# Nanobody replacements at the surface of a bacterial response regulator

Target, a bacterial response regulator (possibly a single domain of it): MPGAFRILLIEDEPVIRELVRSMLSDDQVTVETAATGTEGLKLARTQSWDLILLDVVLPQLDGISICRLLKADASTKAIPLHMLTAKARKADVDVALKAGADGYIHKPFRGSELMELVQRLRAAPRP

Starting nanobody binder, numbered sequentially along the chain: DVQLVESGGGLVQPGGSLRLSCAASESDLRFYSMAWYRQGPGEQRELVAVIFVNGETDYADSVKGRFTISRDNAKNMVYLLMSNLRPEDTAVYYCNRIFGEPWGQGTQVTVSS

Computed backbone of the complex, before any changes:
């Protein structure tokens, strides 16, 4: 579908995966999910995405490492990537931002917060 | 959940060295970016060093050149080698995953003349 906005959510908690899917999915936005870091990294590299939502704490490969890998790779570094965190410890947020994250979002999410991010990214030109 | 046990702290003179150890009983640490933090008297816990899954490291400016973080994946251990210790390095030291919970008890390092 031309114009579909594709979101990859990398999140190990099934309740959060379903919540984000219900908040964001519609005729023009799809949310695909990965439950582990290794699955998420594979999907991020093998398909095209308009936004990656990435939990920091994941089984098999943590979100900081995924962020560093994706931002070091020319084929994926341009994908907007926002970290999801239950706590905003400043030193840890600084590590995530130095890894190249484009932002972070606190859990629990307000639906308006996620929708505003998606709307902003859809309005912006892509290369 | 990861249960982490820090050890290796003690009383040392300025200029001395210590090696701290971090062990996990329930998780394979090689899959996580691991960090050492410290909390001095009346202070907030601060990040000291991080080691990423690929082995790259980063350090707080106050310890760069004096501290070395490392890991031994075969033993499921993370270490902090502290050299040229100063009185301002006195703190309880904790290891954890970035954004990780819960915290262990930590290990006390005291540097005094």
């Amino acid at each position: 579908m031309p114009g579909a906005f594709r979101i990859l959510l990398i999140e190990d908690e099934p309740v959060i995966r379903e919540l984000v899917r219900s908040m964001l999915s519609d005729d023009q936005v799809t949310v695909e999910t990965a439950a582990t870091g290794t699955e998420g990294l594979k999907l991020a590299r093998t398909q095209s995405w308009d936004l990656i939502l990435l939990d920091v704490v994941l089984p098999q490969l943590d979100g900081i490492s995924i962020c560093r890998l994706l931002k070091a790779d020319a084929s994926t570094k341009a994908i907007p990537l926002h970290m999801l965190t239950a706590k905003a410890r400043k030193a840890d947020v600084d590590v995530a931002l130095k890894a190249g994250a484009d932002g972070y979002i606190h859990k629990p999410f307000r639906g308006s917060e996620l929708m505003e991010l998606v709307q902003r990214l859809r309005a912006a030109p892509r290369p | 959940d990861v249960q982490l046990v820090e050890s290796g702290g003690g009383l040392v003179q300025p200029g001395g060295s210590l090696r701290l150890s971090c062990a996990a009983s329930e998780s394979d640490l090689r899959f996580y970016s691991m960090a050492w933090y410290r909390q001095g008297p009346g202070e907030q816990r601060e990040l000291v060093a991080v080691i990423f899954v690929n082995g790259e490291t980063d350090y707080a400016d106050s310890v760069k050149g004096r501290f070395t973080i490392s890991r031994d994946n075969a033993k499921n251990m993370v270490y902090l080698l502290m050299s040229n210790l100063r009185p301002e390095d006195t703190a309880v030291y904790y290891c954890n995953r970035i954004f990780g919970e819960p915290w262990g008890q930590g290990t006390q390092v005291t540097v005094s003349s």

All structures and binding changes were predicted by computation, and none was measured.

## CDR1 and its neighbouring loops

With Phe31Gly in CDR1 and Phe52Tyr and Asn54Phe in CDR2, binding was expected to increase over the starting design, which had no reliable pose. Gly31 formed a main-chain hydrogen bond with target Asp62. Tyr52 lay against the target's helical Ile64, Arg68 and Val95, and Phe54 against its Leu61 and Leu69. Aromatic rings suit such greasy side chains, although no replacement could be credited alone. This mutant became the working design.

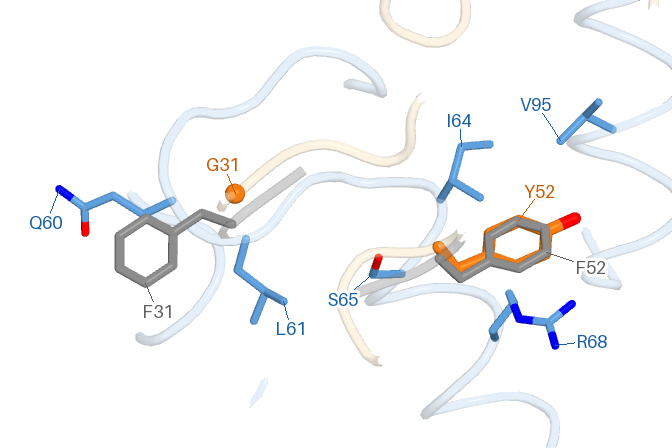
Phe52Tyr and Phe31Gly near target Gln60, Leu61, Ile64 and Arg68, with old side chains in gray, new ones in orange and target residues in blue. Dashes in these pictures mark polar contacts in a single prediction; the text follows the consensus of the predictions, so the two can differ.

Gly31Asp, Asp58Ser (CDR2) and Phe99Trp (CDR3), placed in the working design, shifted predicted binding sharply downward. No dependable pose remained. Asp58 had formed a salt bridge with target Lys98, which serine cannot make. Phe99 had nestled against target Val56, Thr85, Asp92 and Val93, where tryptophan may have been too large.

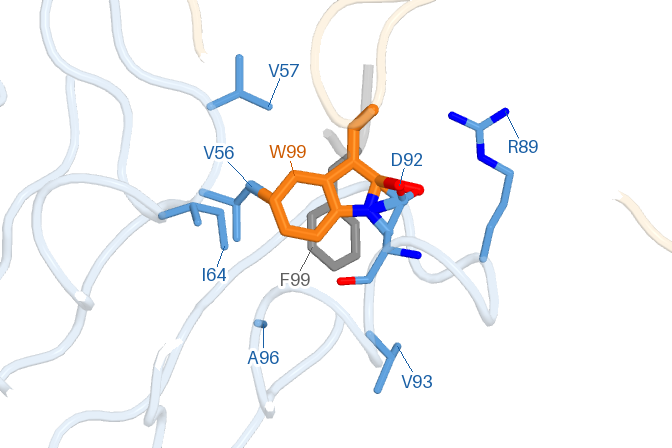
Phe99Trp with target Val56, Ile64, Asp92 and Val93.

Checked in silico, Ser33Ala in CDR1 looked like a downgrade. Alanine kept the backbone hydrogen bond to target Asp62 and packed against Ile64, but gave up serine's side-chain bonds to Asp62 and Ser65. Binder Val53 gained contact with target Leu61, while Phe54 lost it and Tyr32 left target Leu58. In this setting, the new packing apparently did not repay the losses.

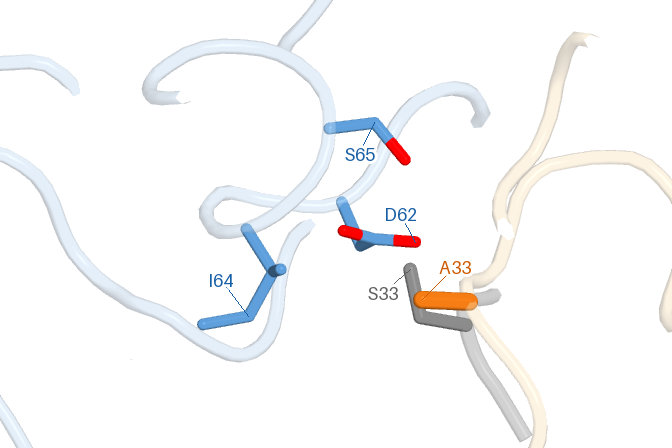
Ser33Ala with target Asp62, Ile64 and Ser65.

For the Gly31Ser and Ser33Tyr mutant, computed binding was much weaker than that of the working design. The complex could not be placed reliably. Both original residues had hydrogen-bonded to target Asp62 through their backbones, a close approach that probably left little room for a tyrosine ring.

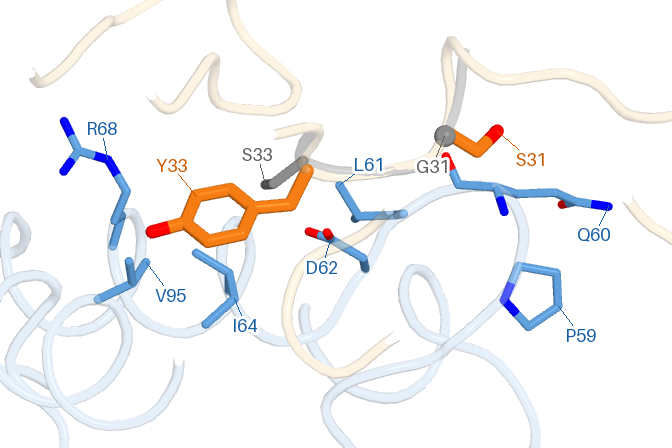
Ser33Tyr and Gly31Ser, laid onto the earlier design's pose, near target Leu61, Asp62 and Ile64.

Once Tyr32Glu in CDR1 and Asp58Tyr were introduced, binding was expected to fall steeply. The pose became uncertain. Tyr32 had rested on Leu58 and Pro59 of a target loop, a nonpolar surface poorly suited to glutamate, and tyrosine at binder position 58 could not reproduce the salt bridge to target Lys98.

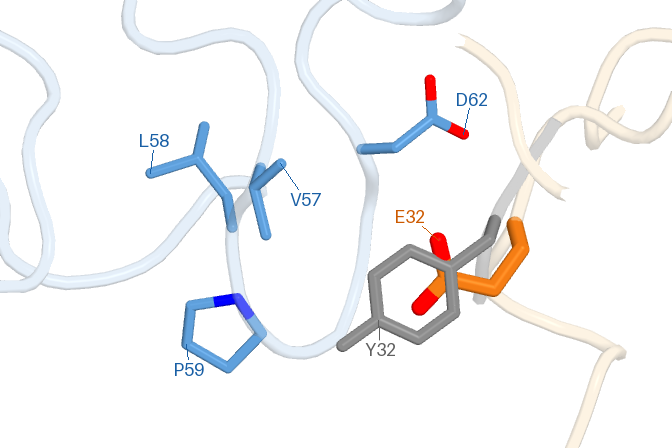
Tyr32Glu with target Val57, Leu58, Pro59 and Asp62.

Adding Gly31Asn, Asp58Ser and Phe99Leu to the working design moved predicted binding strongly in the unfavourable direction. No convincing complex emerged. Leucine kept position 99 hydrophobic but lacked the flat ring that had met target Val56 and Val93. Its effect could not be separated from the loss of glycine beside target Asp62 or of the charge facing target Lys98.

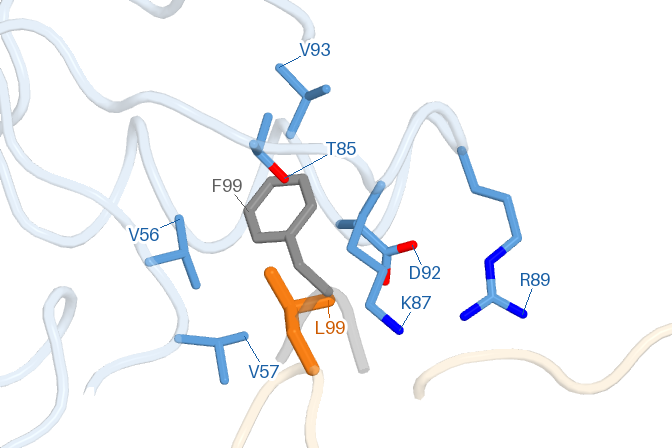
Phe99Leu with target Val56, Thr85, Asp92 and Val93.

## CDR2 and the helical face

In silico, Glu56Ile in CDR2 appeared to be an upgrade. Glutamate had only grazed target Arg68, and isoleucine lightly touched both Arg68 and Leu69. Binder Asp58 exchanged its salt bridge to target Lys98 for one to Arg68. Tyr52 moved from target Val95 to Ser65 and Ala99, framework Tyr37 reached target Ala91, and Tyr32 left target Leu58. The benefit may have come from this resettling more than from isoleucine's own contacts. The replacement was carried forward.

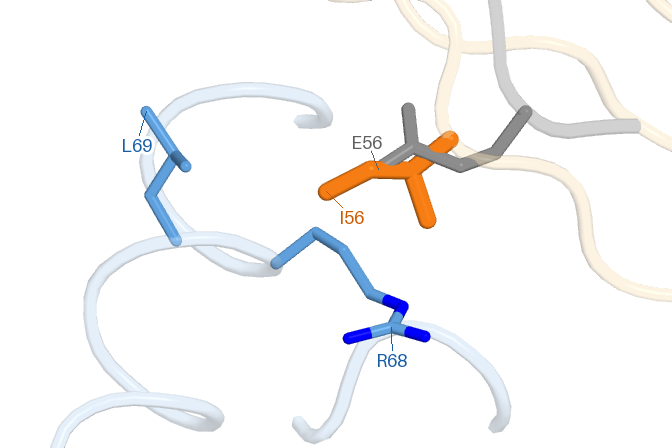
Glu56Ile with target Arg68 and Leu69.

The mutant combining Tyr32Glu, Tyr52Phe and Ile98Leu (CDR3) was predicted to bind far more weakly than the working design. It had no trustworthy pose. Tyr52 had covered target Ile64, Ser65, Arg68 and Ala99, and Ile98 had met target Ile64 and Val95, so even modest changes in polarity or branching could have mattered. Glu32 also brought a negative charge near target Asp62.

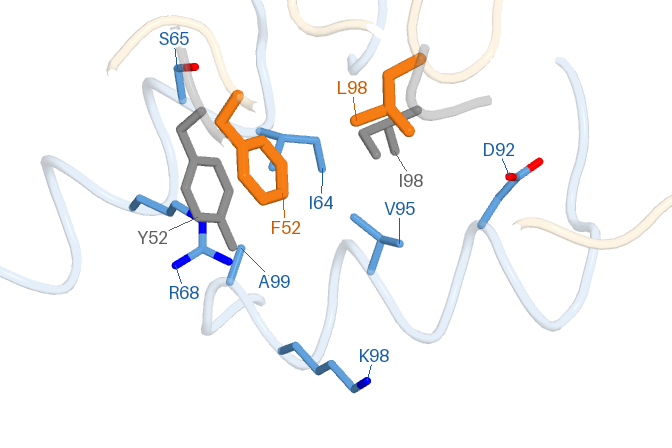
Tyr52Phe and Ile98Leu with target Ile64, Ser65, Arg68, Val95 and Ala99.

With Tyr32Arg alone, binding was expected to decrease. Arginine, like the tyrosine before it, merely brushed target Asp62, and the opposite charges formed no salt bridge. The contacts did not explain the decline.

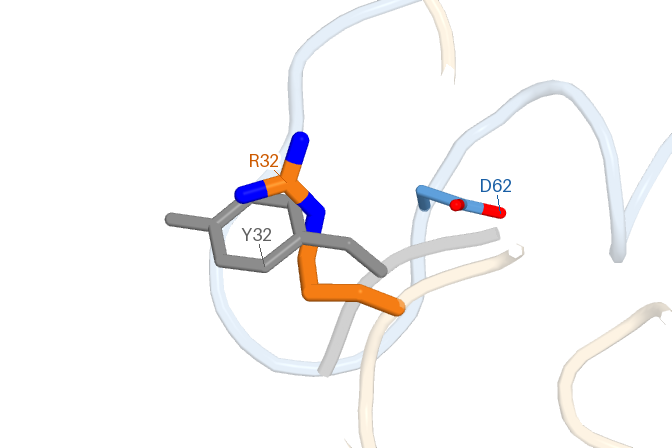
Tyr32Arg with target Asp62.

Asp58Gln and Asn96Tyr (CDR3), set into the working design, lowered predicted binding greatly. Gln58 touched target Arg68 and hydrogen-bonded to the backbone of target Lys98, but the salt bridge was gone. Whereas Asn96 had scarcely reached target Arg89, Tyr96 hydrogen-bonded to Arg89 and Asp92 and packed on Ala91. Despite further new packing nearby, binder Tyr37 lost its bond to target Asp92, Ile98 left target Ile64, and Trp103 left target Arg89. The new contacts seem to have displaced more useful ones.

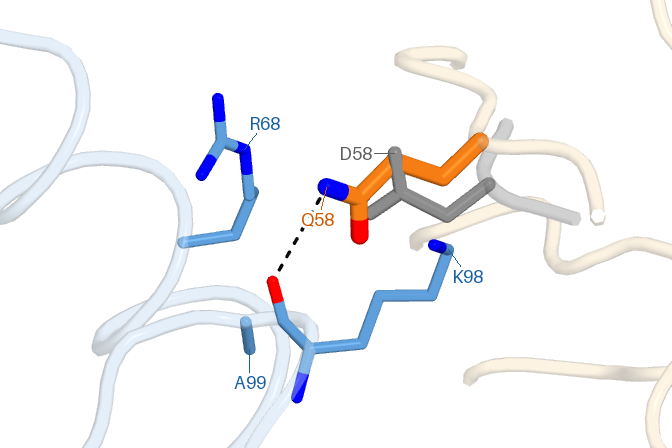
Asp58Gln with target Arg68, Lys98 and Ala99.

## CDR3 and the adjoining contacts

Assessed computationally, Asp58Glu with Phe99His looked like a major downgrade. No well-defined pose was found. Glutamate preserved the charge that had paired with target Arg68 but lengthened its reach. Histidine put a more polar ring where Phe99 had packed against target Val56, Thr85, Lys87 and Asp92. Either could have disturbed the fit.

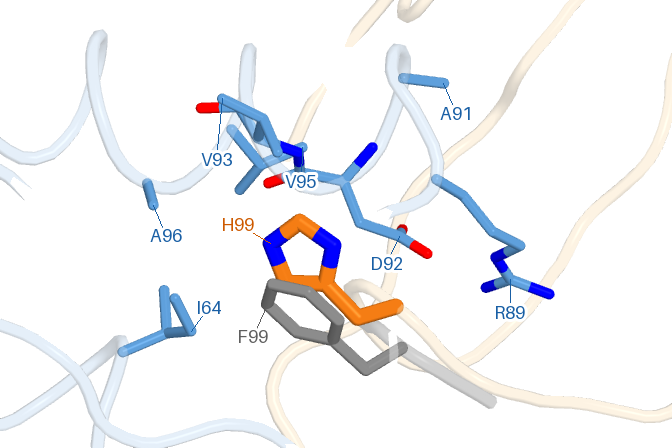
Phe99His, laid onto the earlier design's pose, near target Ile64, Arg89, Asp92 and Val93.

For the mutant carrying Arg30Lys (CDR1) and Ile98Val, modelled binding was stronger than that of the working design. Neither residue at position 30 made a lasting target contact. Val98 retained the packing against target Ile64 and Val95, and binder Val50 now reached Val95 too. The smaller side chain may have allowed closer seating, although it was not tested alone. Both replacements were kept.

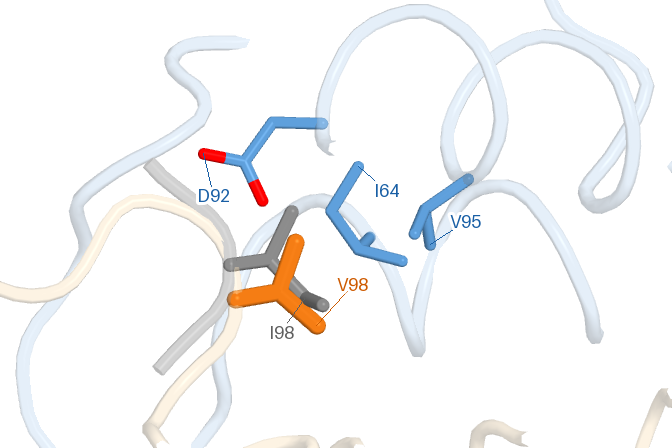
Ile98Val with target Ile64, Asp92 and Val95.

After Tyr32Trp, Tyr52Pro and Glu101Gln (CDR3), binding was expected to drop substantially. The pose could no longer be assigned with confidence. Proline removed the ring lying across target Ile64 and Arg68 and may have distorted CDR2. Neutral glutamine could not sustain Glu101's salt bridges to target Lys87 and Arg89, while tryptophan added bulk near target Asp62.

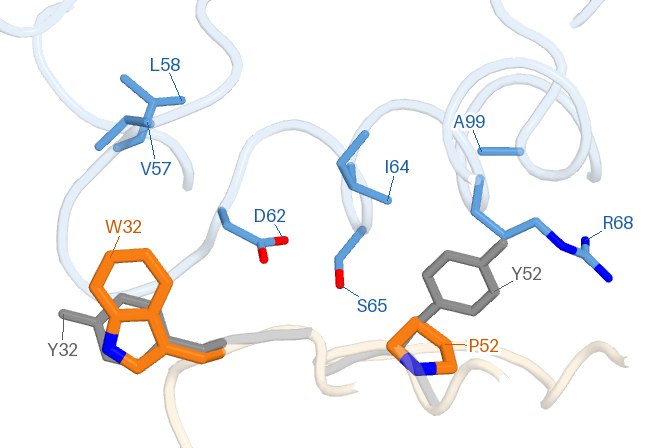
Tyr52Pro and Tyr32Trp, laid onto the earlier design's pose, near target Asp62, Ile64, Ser65 and Arg68.

Gly31Phe, Tyr52Phe and Val98Ile, which restored starting residues to the working design, shifted predicted binding far downward. This mutant also lacked a reliable pose. Isoleucine at 98 had been compatible with earlier poses, so the likelier causes were bulk at position 31, beside target Asp62, or loss of the Tyr52 hydroxyl near target Ser65 and Arg68.

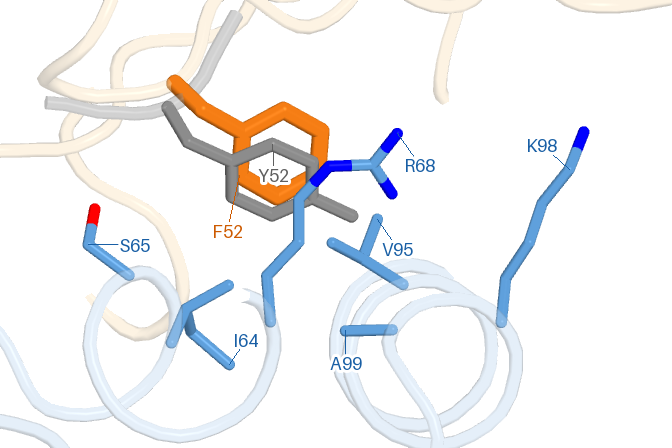
Tyr52Phe with target Ile64, Ser65, Arg68 and Ala99.

## The loop around target Leu61 and Asp62

Examined in silico, Ser33Ala, Val53Ala (CDR2) and Glu101Asp together looked like an upgrade. Ala33 again traded side-chain hydrogen bonds for packing on target Ile64. Ala53 gave up valine's packing on target Leu61 and Ser65 but kept the backbone bond to Ser65, and Asp101 preserved the salt bridges to target Lys87 and Arg89. Binder Tyr32 settled onto target Asp62, and framework Leu47 onto target Lys98. Since Ser33Ala alone had been unfavourable earlier, the gain probably depended on its companions or on the intervening changes. This mutant became the working design.

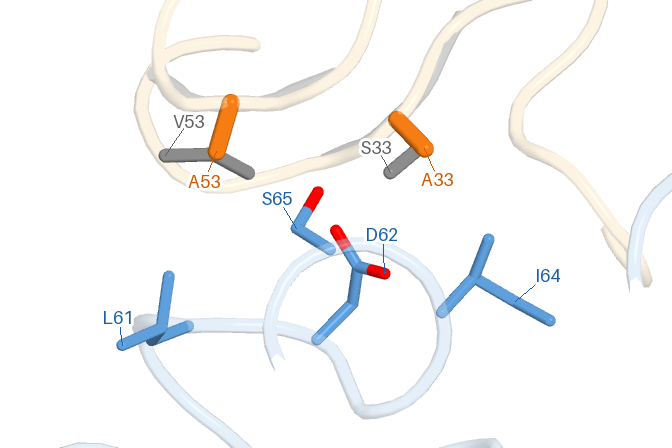
Ser33Ala and Val53Ala with target Leu61, Asp62, Ile64 and Ser65.

The Tyr32Trp, Phe54Leu and Asp58Glu mutant had much weaker computed binding than the working design. Tyr32 had hydrogen-bonded to the backbone of target Gln60 and packed on Asp62, whereas tryptophan only skimmed Asp62 and Ser65. Leu54 held target Leu69 but no longer reached Leu61. Glu58 kept the salt bridge to target Arg68, so the looser hold on the loop was the more evident liability.

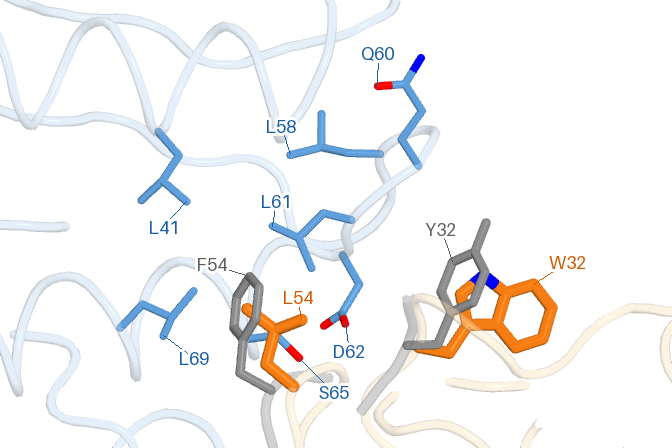
Tyr32Trp and Phe54Leu with target Gln60, Leu61, Asp62, Ser65 and Leu69.

With Ala33Tyr, Phe54Leu and Ile56Tyr in place, binding was expected to decrease greatly. No credible pose remained. Tyrosine probably crowded the site that Ala33 had occupied against target Asp62 and Ile64. The mutant also lost the ring spanning target Leu61 and Leu69, and enlarged the residue resting on target Arg68.

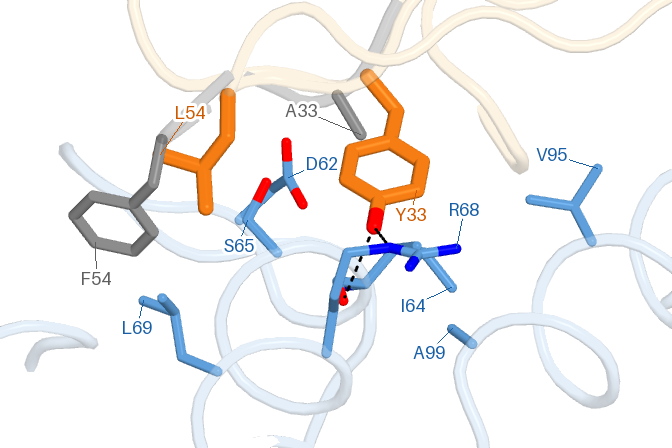
Ala33Tyr and Phe54Leu with target Asp62, Ile64, Arg68 and Leu69.

## What the predictions favoured

The best design carried Arg30Lys, Phe31Gly, Ser33Ala, Phe52Tyr, Val53Ala, Asn54Phe, Glu56Ile, Ile98Val and Glu101Asp. Its interface was modelled with confidence, and its predicted binding far exceeded that of the starting design.

Final sequence: DVQLVESGGGLVQPGGSLRLSCAASESDLKGYAMAWYRQGPGEQRELVAVIYAFGITDYADSVKGRFTISRDNAKNMVYLLMSNLRPEDTAVYYCNRVFGDPWGQGTQVTVSS

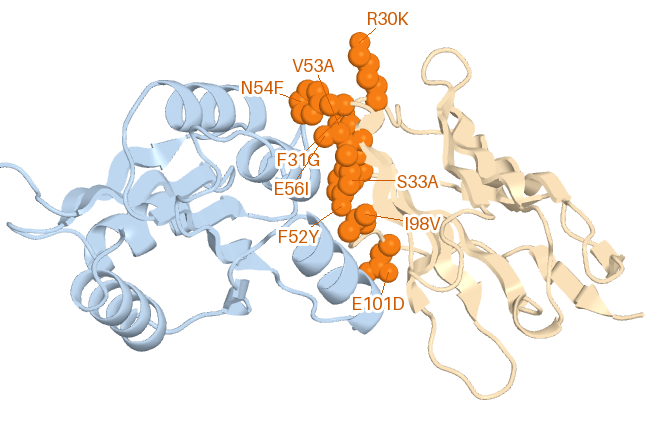
The whole final complex, with the target in pale blue, the binder in pale orange and side chains that differ from the start as orange spheres.

Beside target Asp62, the predictions favoured small binder residues, Gly31 and Ala33, whose backbones made the hydrogen bonds, with Tyr32 reaching the backbone of target Gln60. Along the neighbouring helix they favoured Tyr52 over target Ile64 and Arg68, Ala53 bonded to target Ser65, Phe54 across target Leu61 and Leu69, and nonpolar Ile56 against target Arg68.

In CDR3 they favoured compact Val98 against target Ile64 and Val95, and Phe99 against target Val56 and Asp92. Acidic side chains suited the target's basic residues, with binder Asp58 facing Arg68 and Asp101 facing Lys87 and Arg89. Binder Tyr37, Leu47, Val50 and Trp103 supported the contact with the target stretch from Arg89 to Lys98.

The predictions argued against enlarging position 31, placing tyrosine at 33 or charge at 32, replacing the aromatic residues at 52, 54 or 99, and neutralizing 58 or 101. Apart from arginine at 32, these changes were tested only in combination, so their individual costs remained uncertain.